# Design review: an antibody Fv against a DUF1330 protein

The target was a DUF1330 domain-containing protein from Burkholderiaceae.

Target sequence: MSAYVVAEVEVKDRAAYESYLPIAAEALKIYGGKFIARGGVAEALEGEPAKPRVVIIEFASAEQARRWHSSPEYAPGLKMRQAAADARLLLVDGL

Starting Fv, numbered sequentially along each chain: VH: QVKLVQSGAEVKKPGASVKVSCKASGYTFKLYNIAWVRQAPGQGLEWIGEIDPEDLETNYAQKFQGRATMTADTSTSTVYMELSSLRSEDTAVYYCARSTTLDGVMTVWGQGTTVTVSS VL: DIQMTQSPSSLSASVGDRVTITCQASQDLRYALNWYQQKPGKAPKLLIYYRNRLYSGVPSRFSGSGSGTDYTFTISSLQPEDIATYYCQQDYSKPLTFGGGTKVEIK

All structures and binding outcomes described here were predicted by computation, and none was measured in an experiment.

## Step 1

Light-chain Y49Q was expected to make a stronger binder than the starting design. At this framework position, tyrosine had rested against target R14 and hydrogen-bonded to the backbone of K12 and R14. Glutamine bonded to target R14 and the V11 backbone, while heavy-chain T100 lost its bond to R14. A smaller polar side chain may have suited this spot better. The variant became the reference.

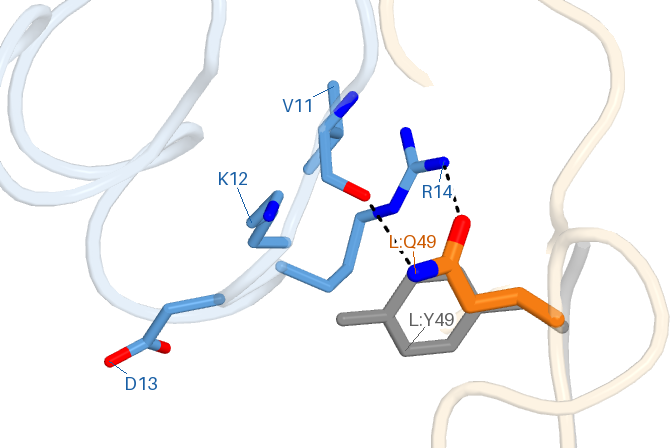
Light-chain Y49Q, with the old side chain in gray, the new one in orange, and target V11, K12, D13 and R14 in blue. These views use one predicted model apiece and draw its polar contacts as dashes; the description keeps to bonds found in a majority of the models.

## Step 2

Heavy-chain D103A/T107D gave what was expected to be a much weaker binder than the reference. In CDR-H3, D103 had formed a salt bridge with target R14, and T107 had hydrogen-bonded to target E18. The variant could not be placed reliably on the target. Removing a carboxylate beside arginine or adding one beside glutamate could each have been costly.

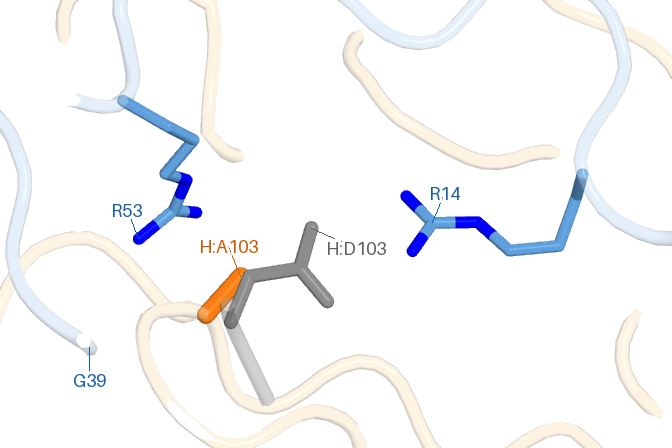
Heavy-chain D103A, overlaid on the reference pose near target R14, G39 and R53.

## Step 3

With heavy-chain Y32D and light-chain Y92E, the Fv was expected to bind far more weakly. Heavy-chain Y32 had touched target L21 and bonded to the E18 backbone, while light-chain Y92 had lain against target V41. No dependable complex emerged. Both substitutions put acids where rings had met hydrophobic residues, a plausible cause that could not be assigned to either alone.

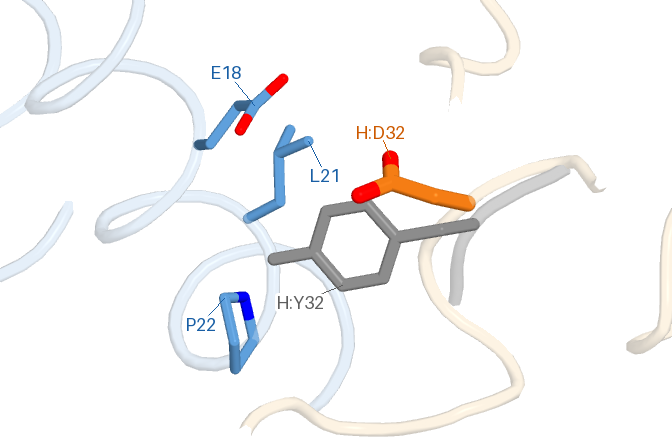
Heavy-chain Y32D, superimposed on the reference pose beside target E18, L21 and P22.

## Step 4

A weaker binder was expected from heavy-chain L102F. This CDR-H3 leucine had contacted target Y17 and R53, and phenylalanine extended its reach to V9, V11, G39 and V55. However, neighboring heavy-chain T101 lost its backbone hydrogen bond to target G39. The bulkier ring may have shifted the loop enough to outweigh the added contact, and leucine stayed.

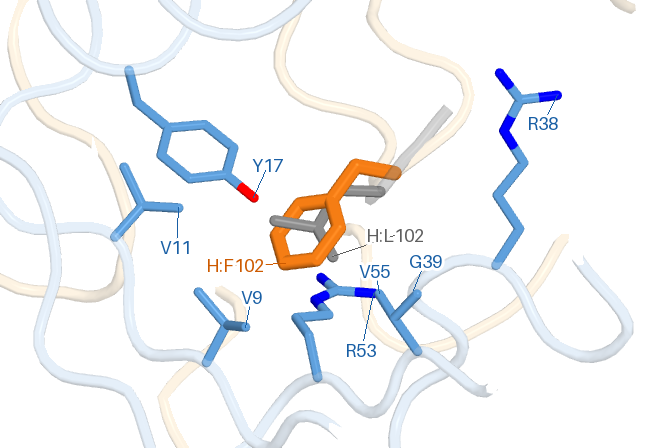
Heavy-chain L102F among target V9, V11, Y17, G39, R53 and V55.

## Step 5

Pairing heavy-chain Y32K with light-chain Y55Q was expected to weaken binding greatly. The heavy-chain tyrosine had met target E18 and L21, and the light-chain one, in CDR-L2, had leaned on target R14. The variant's placement was too uncertain to assign new contacts. Flexible polar side chains may have been poor replacements for one or both flat rings.

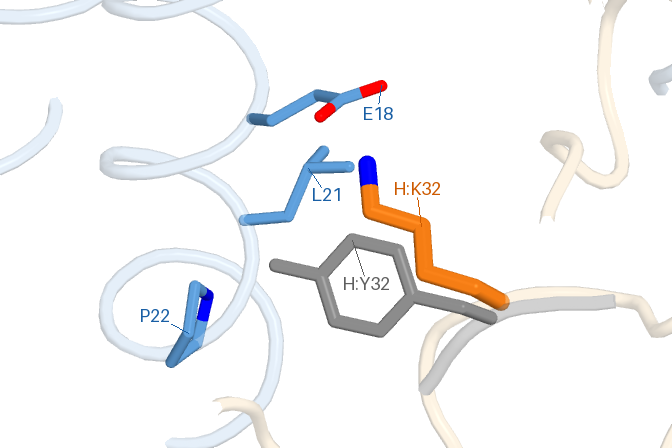
Heavy-chain Y32K, laid over the reference pose with target E18, L21 and P22.

## Step 6

The variant carrying heavy-chain L102Y and light-chain R53W was expected to be a far weaker binder. It gave up the leucine against target Y17 and R53, along with the light-chain salt bridge to target E10, and had no trustworthy binding geometry. Crowding by either new ring was possible, but their effects were not separated.

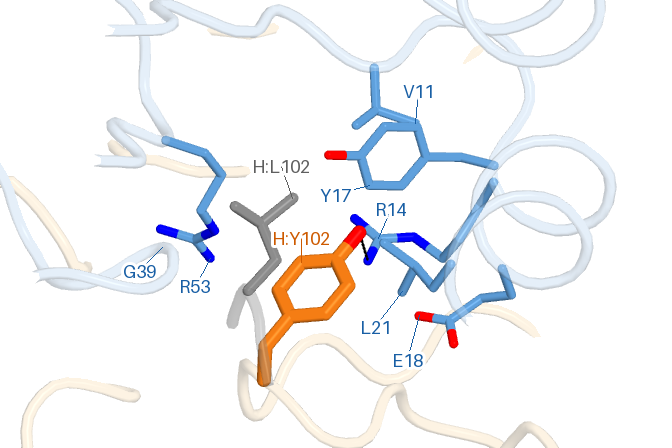
Heavy-chain L102Y with surrounding target residues, including V11, Y17, L21 and R53.

## Step 7

Light-chain R53Y was expected to yield a stronger binder and was carried forward. The CDR-L2 arginine had formed a salt bridge with target E10 but also sat close to the positive charge of target K12. Tyrosine hydrogen-bonded to E10 and lay along E10, V11 and K12. It probably relieved repulsion while preserving a polar link to the glutamate.

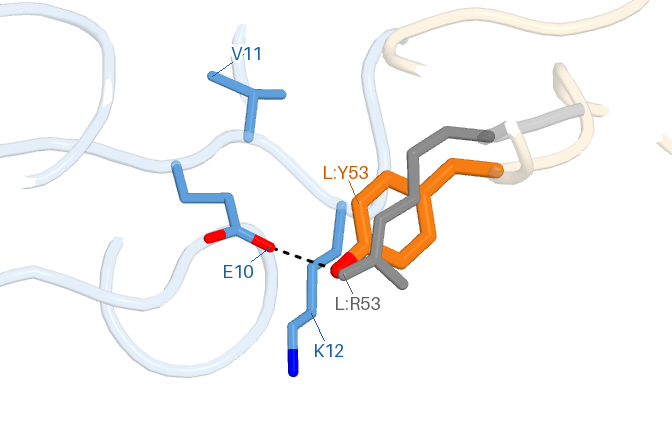
Light-chain R53Y beside target E10, V11 and K12.

## Step 8

After light-chain R30V, the expectation was a much weaker binder. The CDR-L1 arginine had touched target P49, and the valine variant found no reliable position on the target. That modest contact did not readily explain so large an effect.

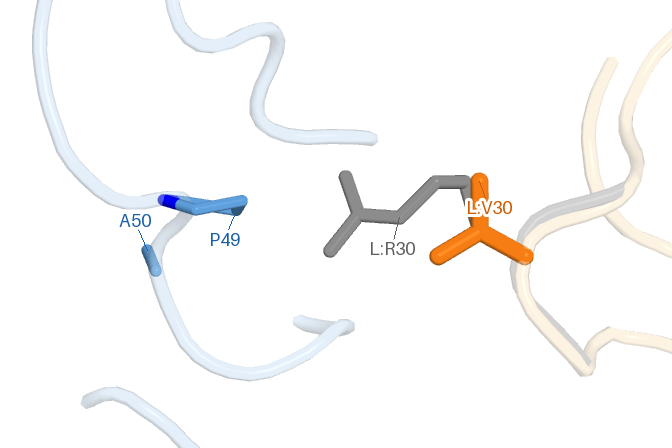
Light-chain R30V, overlaid on the reference pose near target P49 and A50.

## Step 9

Light-chain Y53T was expected to bind more weakly than the reference. Threonine still touched target K12 but lost the tyrosine's hydrogen bond to E10 and its contact with E10 and V11. It was probably too short to span this stretch, and a new bond from light-chain S56 to target D13 did not compensate.

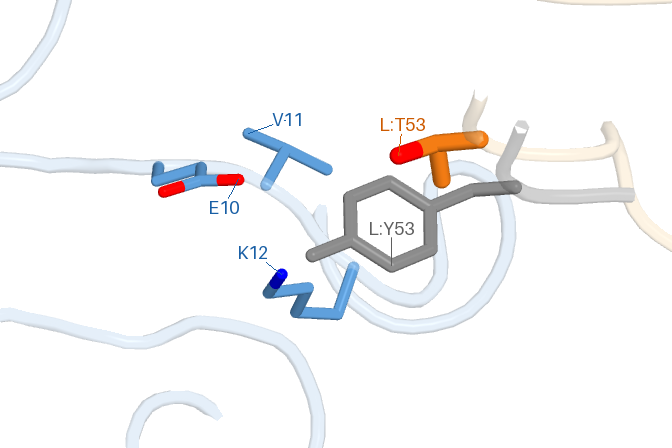
Light-chain Y53T alongside target E10, V11 and K12.

## Step 10

Heavy-chain Y32F, expected to give a stronger binder, became part of the reference. The CDR-H1 tyrosine had bonded to the backbone of target E18 and touched L21, whereas phenylalanine rested against both without that bond. This suggested that the ring was the useful part, and that the hydroxyl's bond did not repay the cost of taking it out of water.

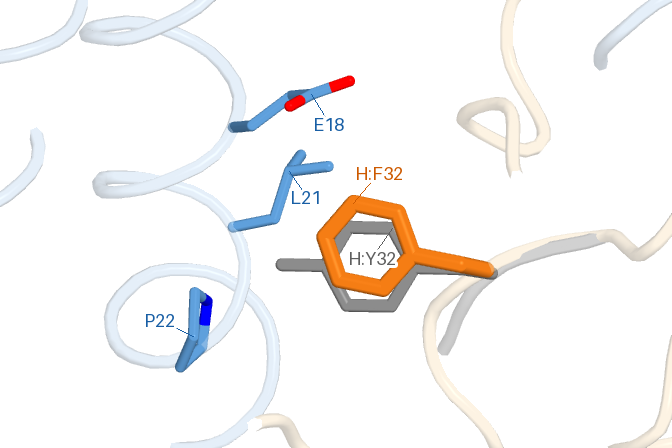
Heavy-chain Y32F next to target E18, L21 and P22.

## Step 11

Light-chain Y53M was expected to leave a much weaker binder. Methionine kept the contact with target K12 but neither touched nor bonded to E10. Light-chain Q49 also lost its bond to the target V11 backbone and light-chain R30 left target P49, although heavy-chain T101 gained a backbone bond to target G39. As with threonine, a neutral side chain that missed E10 appeared insufficient.

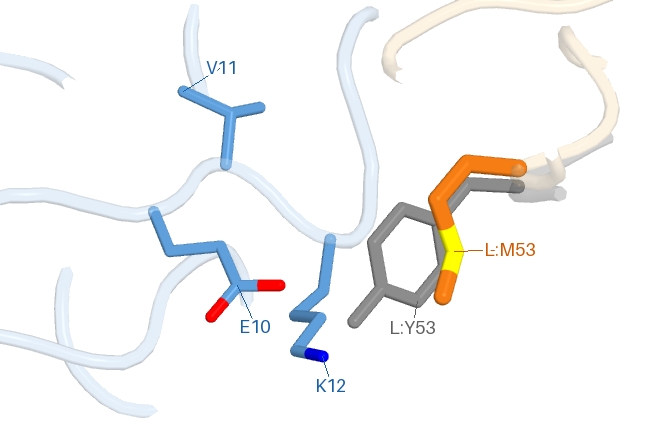
Light-chain Y53M near target E10, V11 and K12.

## Step 12

For light-chain Q49Y/S93T, binding was expected to be far weaker. The restored tyrosine bonded to the backbone of target K12, D13 and R14, replacing glutamine's bonds to R14 and the V11 backbone. In CDR-L3, S93 had grazed target V41, while threonine made no persistent contact. Light-chain R30 again left target P49, and heavy-chain T101 bonded to the target G39 backbone. The result agreed with the preference for glutamine in step 1, without isolating it.

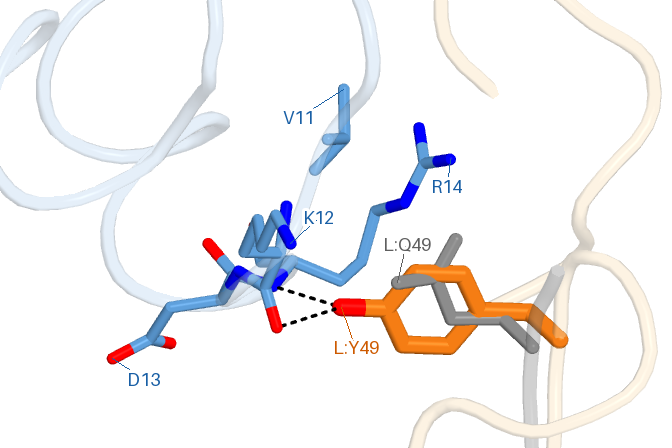
Light-chain Q49Y with target V11, K12, D13 and R14.

## Step 13

Together, heavy-chain F32Y and light-chain D91Y were expected to produce a much weaker binder. The first reversed step 10 at target E18 and L21. The second removed a CDR-L3 aspartate that had held target R53 through a salt bridge and a backbone hydrogen bond. No reliable complex was obtained, and losing that charge pair may have compounded the reversal.

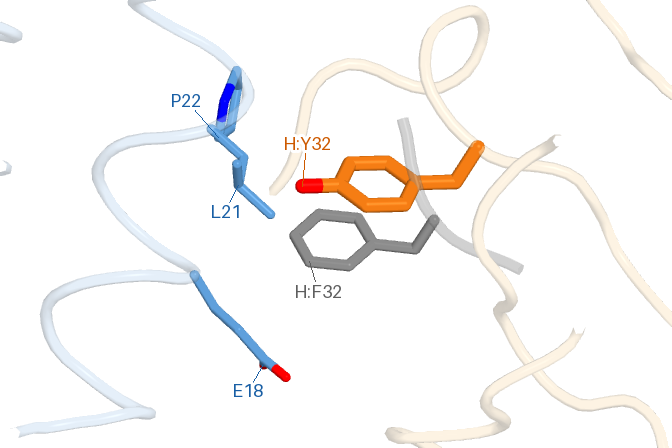
Heavy-chain F32Y beside target E18, L21 and P22.

## Step 14

Heavy-chain F32H with light-chain Y50R was expected to bind much more weakly. The phenylalanine had covered target E18 and L21, and the CDR-L2 tyrosine had covered target E10 and P52. The new arrangement was uncertain, so there was no evidence that arginine paired with E10. Lost hydrophobic surface at either site was a possible cause.

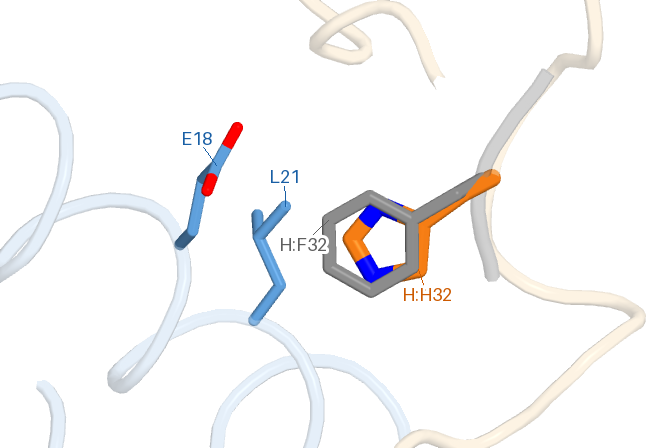
Heavy-chain F32H, superimposed on the reference pose by target E18 and L21.

## Step 15

Light-chain R30K/Q49D was expected to bind about as well as the reference, which was kept. Aspartate traded glutamine's hydrogen bonds for a salt bridge with target R14, and lysine did not maintain arginine's contact with target P49. Heavy-chain L102 gained a backbone bond to target G40, while heavy-chain E54 lost a salt bridge to target R38. These gains and losses may have offset each other.

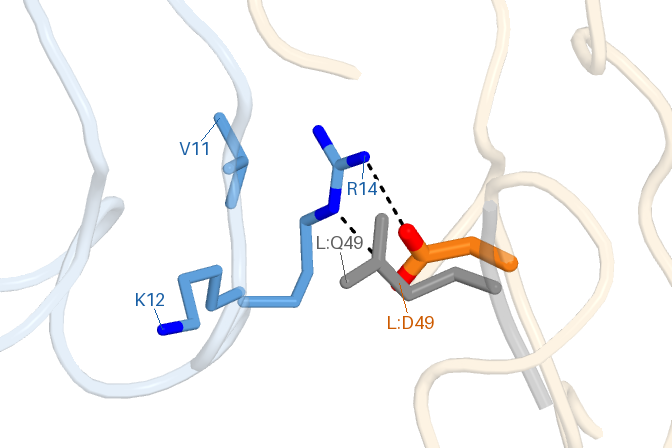
Light-chain Q49D near target V11, K12 and R14.

## Step 16

Combining heavy-chain T101K with light-chain S93T was expected to give a stronger binder, and both entered the reference. In CDR-H3, lysine still lay against target R38 but replaced threonine's hydrogen bond with a nearby like charge. Heavy-chain D52 and E54 also lost their salt bridges to R38. Light-chain T93, like serine, only brushed target V41. The contacts did not explain the improvement, and neither substitution was tested alone.

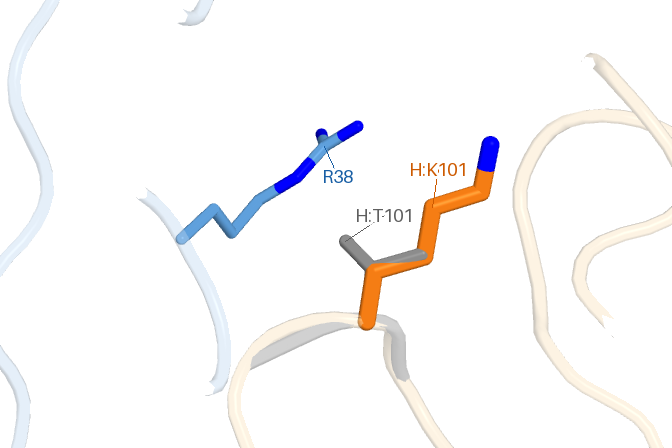
Heavy-chain T101K beside target R38.

## Step 17

From heavy-chain K101E and light-chain S56F, a far weaker binder was expected, and the reference stood. Glutamate replaced the like-charge pairing with a salt bridge to target R38, while the CDR-L2 phenylalanine, like serine before it, scarcely reached target A15. These contacts did not account for the loss, which could have come from either substitution.

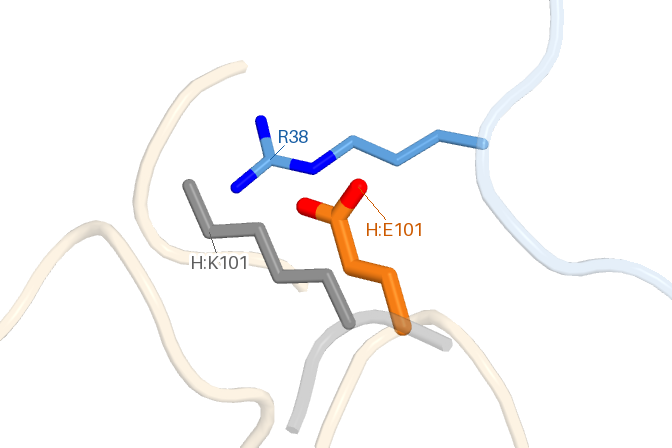
Heavy-chain K101E next to target R38.

## The resulting design

The best design was the reference set in step 16, carrying heavy-chain Y32F/T101K and light-chain Y49Q/R53Y/S93T. It was expected to be a much stronger binder than the starting Fv, and its interface was predicted with confidence.

Final sequence: VH: QVKLVQSGAEVKKPGASVKVSCKASGYTFKLFNIAWVRQAPGQGLEWIGEIDPEDLETNYAQKFQGRATMTADTSTSTVYMELSSLRSEDTAVYYCARSTKLDGVMTVWGQGTTVTVSS VL: DIQMTQSPSSLSASVGDRVTITCQASQDLRYALNWYQQKPGKAPKLLIQYRNYLYSGVPSRFSGSGSGTDYTFTISSLQPEDIATYYCQQDYTKPLTFGGGTKVEIK

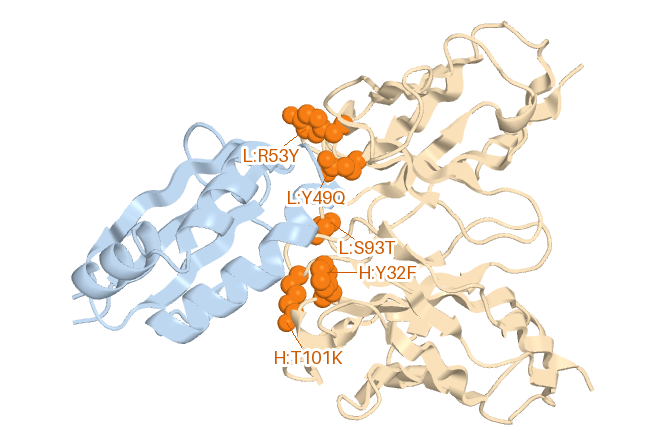
The final complex, with the target in pale blue, the binder in pale orange, and side chains that differ from the start as orange spheres.

## What the predictions favored

Along target E10 to R14, the predictions favored a compact polar residue at light-chain position 49 and tyrosine at light-chain position 53. Glutamine served at 49, and aspartate was tolerated alongside light-chain R30K. At 53, tyrosine reached E10 without placing a positive charge beside K12, whereas threonine and methionine missed E10.

Against target Y17 to L21, the preference was for hydrophobic side chains of suitable size: phenylalanine at heavy-chain position 32, and leucine over a larger ring at heavy-chain position 102. Salt bridges from heavy-chain R98 to target E18, heavy-chain D103 to target R14, and light-chain D91 to target R53 were present at both start and finish. They looked worth preserving, as did heavy-chain T107 and the rings of light-chain Y50 and Y55, although none was tested individually. Near target R38, heavy-chain K101 was favored together with light-chain T93, for unclear reasons.

The predictions argued against valine at light-chain position 30 and against paired substitutions that stripped aromatic rings from both chains. They also cautioned against choosing a variant simply for broader contact or an added salt bridge, since both appeared in designs expected to be weaker binders.